User: A loop glutamine in the chemotaxis protein CheW, from Actinomycetota, pairs backbone to backbone with this nanobody.

Target: MVSASRRKADLTVARVGQLHIGFRLEAVQEVLMGTSITPVPLADPGCAGLINVRGEIMSVVDLAARLDVEPQPEDGKPPSQVIVRTSRGLVAVTVDRVNDVVHAPAEAHEEVQAQTAEFFSGAYALAGRLVLVLDIDRVVWGNIRDAAA

Starting nanobody: QVQLVESGGGPVEAGGSLRLSCAASGRTRRLFDMAWFRQAPGKEREFLSVLNLIIGKPSIADSVKGRFTMSRDPAKITVYLQMNGLKPEDTAVYYCAASRLFADSDPEDLRNYGDWGQGTQVTVSS

Here is the predicted structure of the unmutated complex.
Amino acid sequence: MVSASRRKADLTVARVGQLHIGFRLEAVQEVLMGTSITPVPLADPGCAGLINVRGEIMSVVDLAARLDVEPQPEDGKPPSQVIVRTSRGLVAVTVDRVNDVVHAPAEAHEEVQAQTAEFFSGAYALAGRLVLVLDIDRVVWGNIRDAAA
Amino acid sequence: QVQLVESGGGPVEAGGSLRLSCAASGRTRRLFDMAWFRQAPGKEREFLSVLNLIIGKPSIADSVKGRFTMSRDPAKITVYLQMNGLKPEDTAVYYCAASRLFADSDPEDLRNYGDWGQGTQVTVSS
């Protein structure tokens, strides 16, 4: 039970460009659509600004920019914000759209190659597609290490 | 943004082996697939193999399965095509290609590859 149950995943699946991005369900607080983002001048390239969710202010990560992919929003629809719990608090992650919750079986799990996918902790081959599981802390807080250089 | 440089081509006798290399440079962290194609004179570009860089799994075209294998360097963005049992009909220019995205895509569709190398000539003599 230990190895097999560790490789299962319950995922909120989103689209960013042509990528299928998985957020571990236990890290997702909620999903918002069409929320106004307040721009922050001179922000890091992956930061889209700030968002106010019922009085709580948090940073917004532009995931397409962070992953260096071209966003592909749906016509006439705003992007979505996935509110995620990180090791340092809540952050909003902008995606093109959120599809569904998927319960990925252990046998669909694939190991990721570290040199190619610094932002992903795993992958699942589901319905002929590769769902890339996001390493939330690496994506959101990885820029903090650059300040030491 | 990405530059691909093939090497390892050249003349070889029938039945021989060659190992082609393709080194990627530039903005390579966002590449998701690398592939090999070939083009014989007067023919269309033919798909040979693709490797997903995220999970490291290759897929080989049926026409060369058993003779050709694809692999990658574990430390850098370099892929290889090992060609064994070469025949005169394998004579072609061999191309490396790369894609930043591999969703819902047919690996044989040239339109899925945004970056291409210059090619390396393989000539198999009888």
């Amino acid at each position: 039970m230990v190895s097999a149950s560790r490789r299962k995943a319950d995922l909120t699946v989103a689209r960013v460009g042509q990528l299928h991005i998985g957020f571990r369900l236990e890290a997702v607080q909620e999903v918002l659509m069409g929320t106004s983002i307040t721009p922050v001048p001179l922000a890091d390239p992956g930061c889209a600004g700030l968002i106010n969710v019922r009085g709580e202010i948090m940073s917004v990560v532009d995931l397409a920019a962070r992953l260096d992919v071209e966003p592909q929003p749906e016509d006439g629809k705003p992007p979505s914000q996935v509110i995620v719990r990180t090791s340092r608090g809540l952050v909003a992650v902008t995606v093109d759209r959120v599809n569904d919750v998927v319960h990925a079986p252990a046998e669909a799990h694939e190991e990721v190659q570290a040199q190619t996918a610094e932002f992903f902790s795993g992958a699942y081959a589901l319905a002929g597609r590769l769902v890339l599981v996001l390493d939330i802390d690496r994506v959101v807080w990885g820029n903090i290490r650059d300040a030491a250089a | 943004q990405v530059q691909l440089v093939e090497s390892g081509g050249g003349p070889v006798e029938a039945g021989g082996s060659l190992r082609l290399s393709c080194a990627a440079s530039g903005r390579t962290r966002r590449l998701f697939d690398m592939a090999w194609f070939r083009q014989a004179p007067g023919k269309e570009r033919e798909f040979l193999s693709v490797l997903n860089l995220i999970i490291g799994k290759p897929s080989i075209a049926d026409s060369v399965k058993g003779r050709f294998t694809m692999s990658r360097d574990p430390a850098k963005i370099t892929v290889y095509l090992q060609m064994n049992g070469l025949k005169p009909e394998d004579t072609a220019v061999y191309y490396c290609a790369a894609s930043r995205l591999f969703a819902d895509s047919d690996p044989e569709d040239l339109r899925n590859y945004g970056d291409w190398g210059q090619g390396t000539q393989v000539t198999v003599s009888s």

How should I read its mutants?

Expert: Every structure and binding effect here is computed, and no binder has been made or tested. Numbering is sequential along each chain, not an antibody scheme. The glutamine is target Q113, paired with binder I54. Mutations are always the binder's, and each mutant is built on and compared with the running best.

User: Which way do I54→L and I55→T, in CDR2, shift affinity?

Expert: Downward; predicted affinity drops. Originally I54 also rests on target T116, and I55 on target E110 and L130. The mutant cannot be placed reliably, so its contacts offer no explanation.

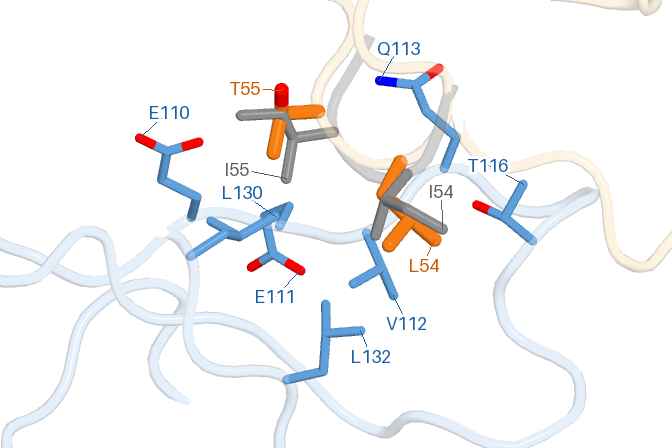
I54→L and I55→T near target Q113, T116 and L130, with old side chains gray, new ones orange and target residues blue. In every panel, a dashed line is a polar contact in that particular model; the text follows the consensus of the predictions, so the two can differ.

User: Do R29→K and R30→K, in CDR1, leave affinity intact?

Expert: Yes, predicted affinity is about the same. Neither residue at 29 holds a steady contact. K30 stays against target D68 and adds a salt bridge, without evident benefit. The starting design remains the running best.

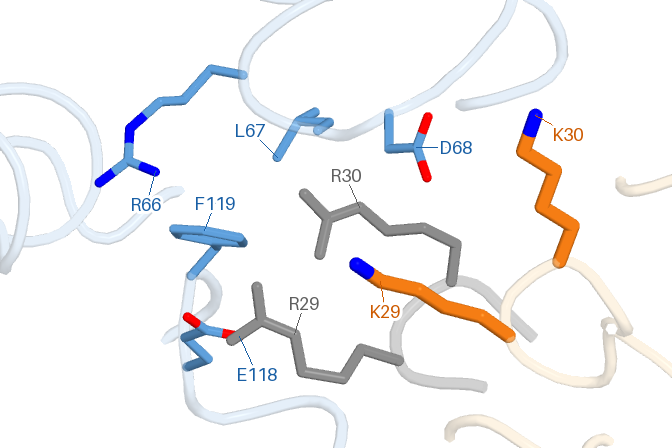
R29→K and R30→K with target D68 and E118.

User: Give me a call on R27→K with G56→H: keep, cut, or indifferent?

Expert: Cut; modelled binding worsens. R27 has no steady partner, and G56 only grazes target Q113. Histidine may crowd that turn, but the mutant's placement is too uncertain to tell.

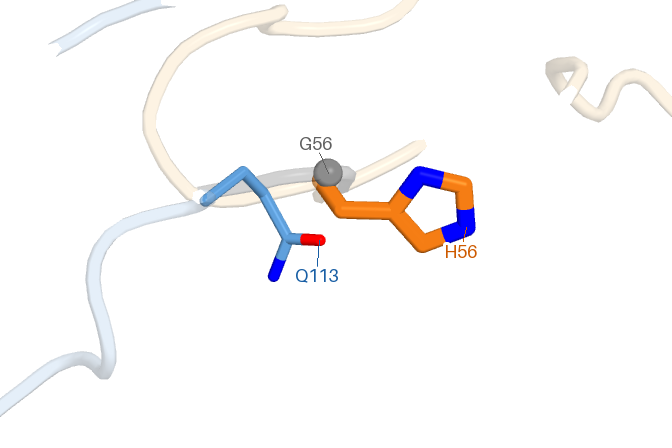
G56→H beside target Q113.

User: Predict the direction for F32→Y with L101→F.

Expert: Upward; affinity likely rises, making this the running best. In CDR1, Y32 retains the contact with target L19 and adds F120. In CDR3, F101 lies against target Q18 as leucine did, while binder F102 newly reaches target L132. Broader hydrophobic contact plausibly helps, though neither mutation is isolated.

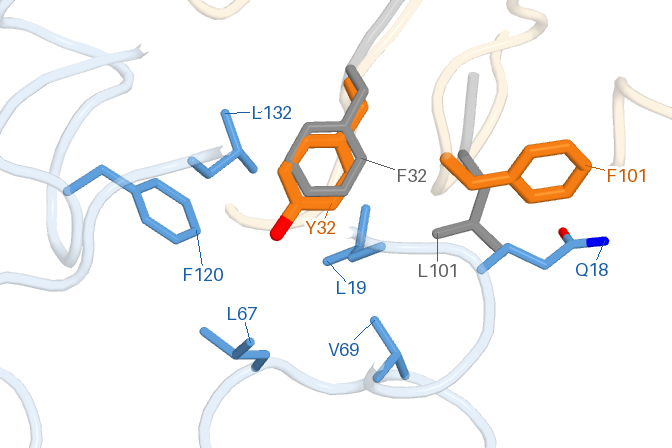
F32→Y and L101→F with target Q18, L19 and F120.

User: Does affinity survive F102→T and S105→T, in CDR3?

Expert: Predicted affinity actually increases, and both carry forward. F102 covers target L19, L130 and L132, whereas T102 touches only L130. Binder Y32 and I54 now reach L132, suggesting that the smaller residue lets them settle closer. T105 skims target G128, where serine had no steady contact.

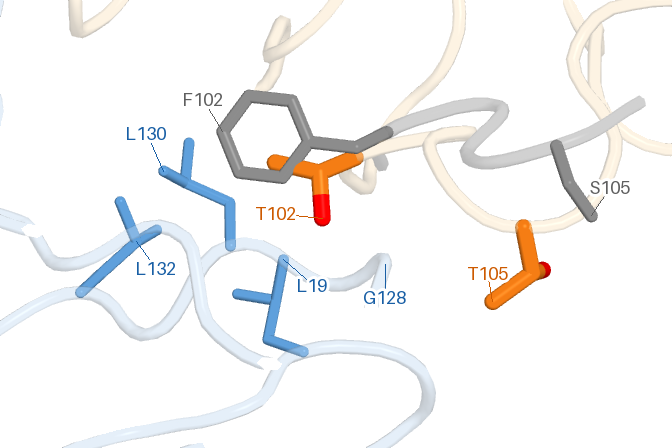
F102→T and S105→T with target L19, G128, L130 and L132.

User: Keep or cut R29→Q with N52→D?

Expert: Cut; predicted binding is far worse. In the running best, R29 now forms a salt bridge with target E118, which neutral glutamine loses. D52, like asparagine, only brushes target L130, but brings charge near that nonpolar residue. Binder Y32 and I54 both lose target F120, so the hydrophobic patch seems disturbed too.

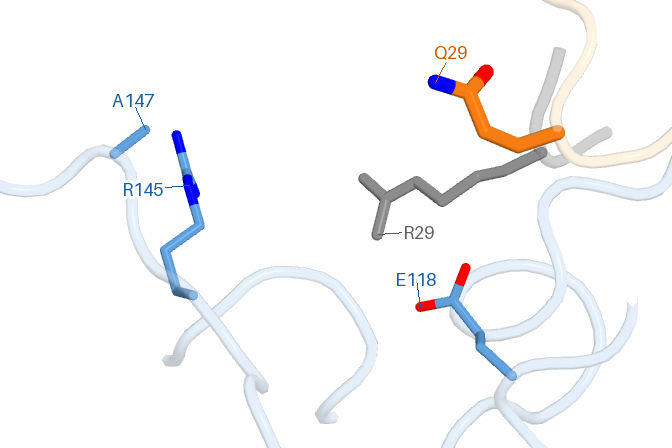
R29→Q near target E118.

User: Where do R27→Q and R30→F send affinity?

Expert: Downward, in the prediction. Both arginines now form salt bridges with target D68. Q27 has no steady contact, while F30 lies against target L67, D68 and F119. That packing, even with a new bridge from binder R100 to D68, apparently cannot replace the lost charges.

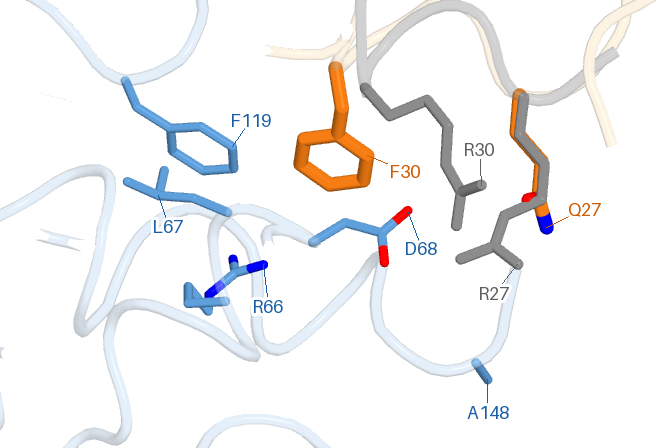
R27→Q and R30→F with target L67, D68 and F119.

User: Do N52→V and I54→V preserve affinity?

Expert: No, computed affinity drops. Position 52 still just grazes target L130. I54 nestles among target V112, T116, F120 and L132, but the shorter valine loses T116 and F120 while keeping the backbone bond to Q113. It probably underfills the pocket.

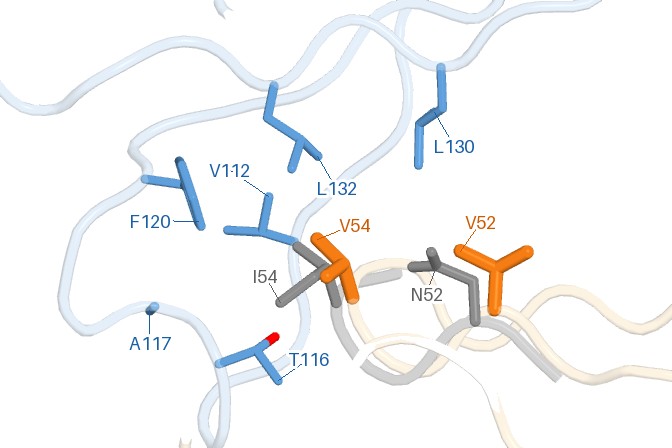
N52→V and I54→V with target V112, T116, F120 and L130.

User: What is your call on I55→Q with D104→G?

Expert: Cut; expected binding is far worse. I55 rests on target E110 and L130, while D104 lies against target R129 and hydrogen-bonds to the L130 backbone. Losing a nonpolar side chain and an anchor could both matter, but no dependable arrangement emerges to show how.

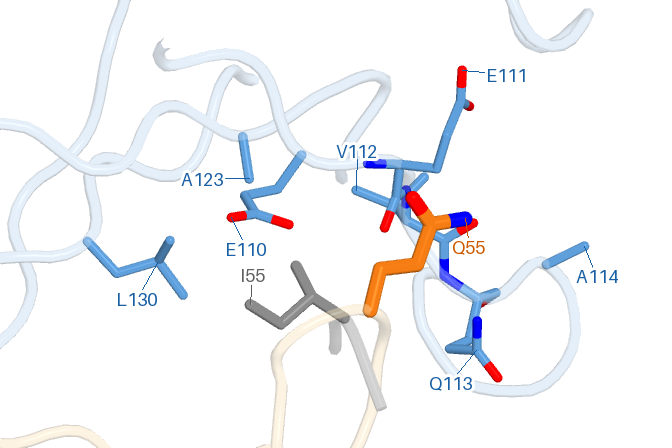
I55→Q, overlaid on the earlier design's pose, near target E110 and L130.

User: Which way does affinity move with S99→A and A103→I, in CDR3?

Expert: Sharply upward in the prediction, giving a new running best. Neither position steadily touches the target, before or after. Binder D104 trades its bond to the L130 backbone for one to target H20. The mutations may reshape CDR3, but the contacts do not explain so large a gain.

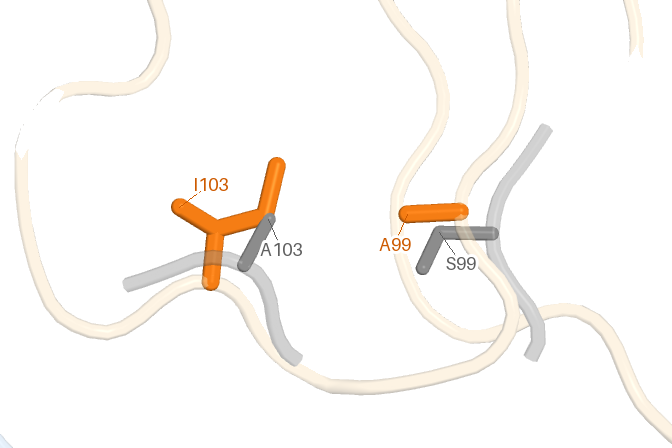
S99→A and A103→I, with no target residue close enough to draw.

User: Is affinity intact after Y32→F and I55→P?

Expert: No, predicted affinity falls steeply. Y32 sits against target L19, F120 and L132, and I55 against E110 and L130. The mutant has no trustworthy placement. Proline may distort CDR2 beside the Q113 pairing, though the lost tyrosine hydroxyl could also contribute.

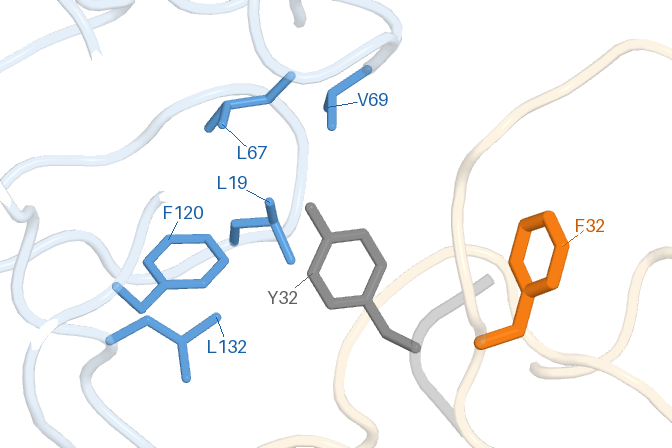
Y32→F, overlaid on the earlier design's pose, with target L19, F120 and L132.

User: Would you keep R27→K with I55→H?

Expert: No, cut; modelled binding worsens. K27 merely brushes target D68, losing arginine's salt bridge. H55 retains target E110 and L130 and adds a backbone bond to Q113, but binder I54 slips off target T116. Those losses seem to outweigh the extra bond.

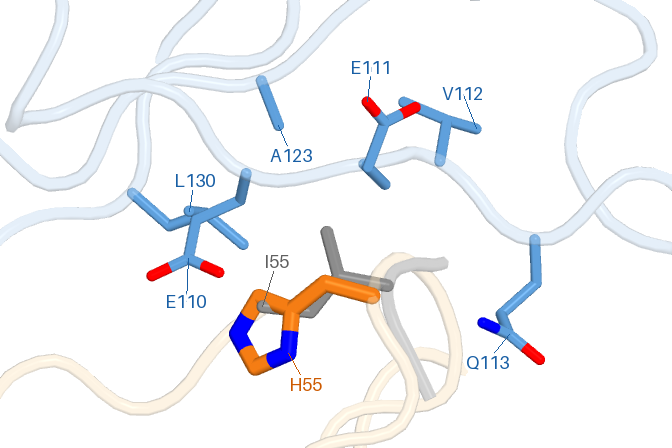
I55→H with target E110, Q113 and L130.

User: Predict the shift for Y32→F with F101→L.

Expert: Downward; affinity likely drops a long way. With the starting residues restored, position 32 loses target L19, F120 and L132, and position 101 loses Q18. Binder R30 also loses its bridge to target D68. This supports Y32 and F101 as a pair without separating their roles.

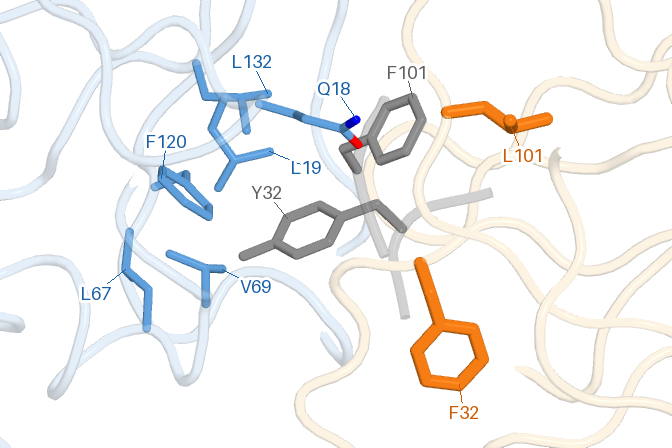
Y32→F and F101→L with target Q18, L19, F120 and L132.

User: Do L53→P and F101→H leave affinity unharmed?

Expert: No, predicted affinity is far lower. L53 makes a backbone hydrogen bond to target T116, and F101 leans on target Q18. Proline lacks an amide hydrogen and histidine is more polar than phenylalanine, but without a reliable complex the cause stays open.

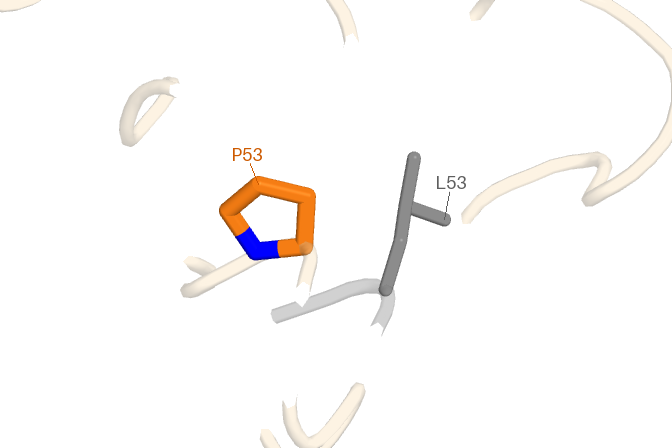
L53→P, with no target residue near enough to draw.

User: Keep, cut, or indifferent on R30→S with I54→A?

Expert: Cut; computed binding worsens. S30 touches target D68 but cannot form a salt bridge. A54 keeps target Q113 and T116 while losing V112, F120 and L132. As with valine, the backbone bond survives while the pocket seems underfilled.

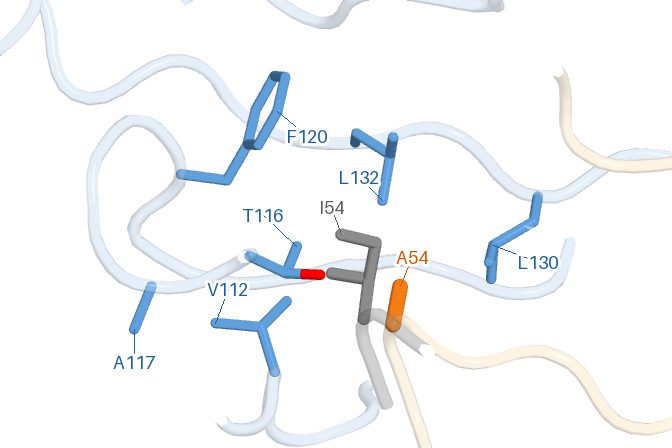
I54→A with target V112, T116, F120 and L132.

User: In which direction do I54→Q and G56→F push affinity?

Expert: Far downward, by prediction. Q54 holds target Q113, F120 and L132 but loses V112 and T116. F56 presses against Q113, which glycine only skimmed. A polar amide may suit this greasy pocket poorly, and the ring may strain the turn.

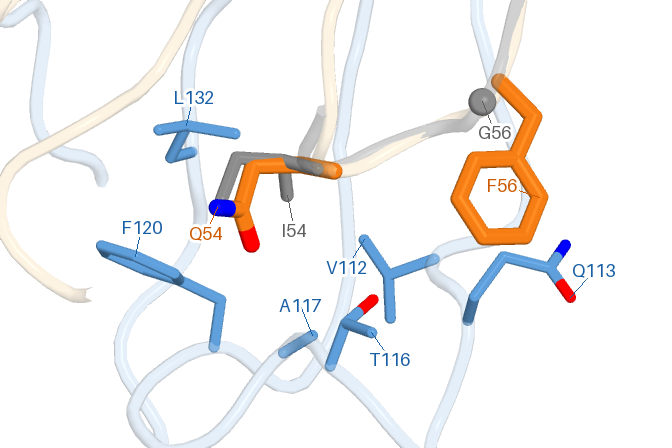
I54→Q and G56→F with target V112, Q113, T116 and F120.

User: Which design is best overall, and what does this target want?

Expert: The best carries F32→Y, L101→F, F102→T, S105→T, S99→A and A103→I. It is predicted to bind far better than the start, with a confidently modelled interface.

Final nanobody: QVQLVESGGGPVEAGGSLRLSCAASGRTRRLYDMAWFRQAPGKEREFLSVLNLIIGKPSIADSVKGRFTMSRDPAKITVYLQMNGLKPEDTAVYYCAAARFTIDTDPEDLRNYGDWGQGTQVTVSS

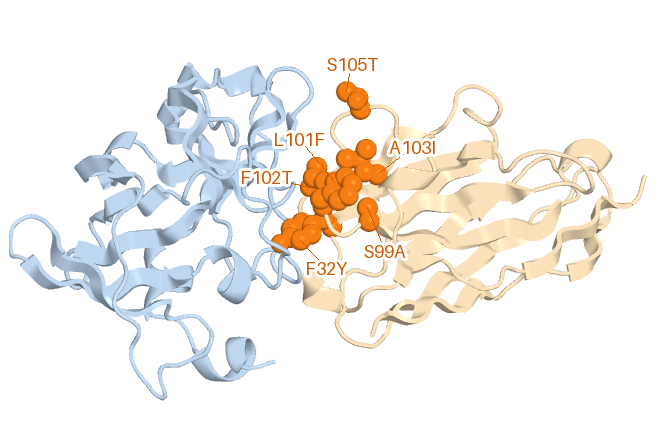
The whole final complex, with the target pale blue, the binder pale orange and side chains that differ from the start as orange spheres.

The predictions favor covering the target's hydrophobic L19, F120, L130 and L132 with binder Y32, I54, I55 and a modest T102, while the CDR2 backbone bonds to target Q113 and T116. Around that patch they favor positive side chains: binder R27 and R30 at target D68, R29 at E118, and K57 at E110. In CDR3, they favor aromatic F101 against target Q18, D104 bonding to H20, and the A99 and I103 pair just off the interface.

They disfavor smaller or polar residues at binder position 54, proline at 53 or 55, bulk at 56, and neutralizing the CDR1 arginines. Because the mutations come in pairs, each single-position preference remains an inference.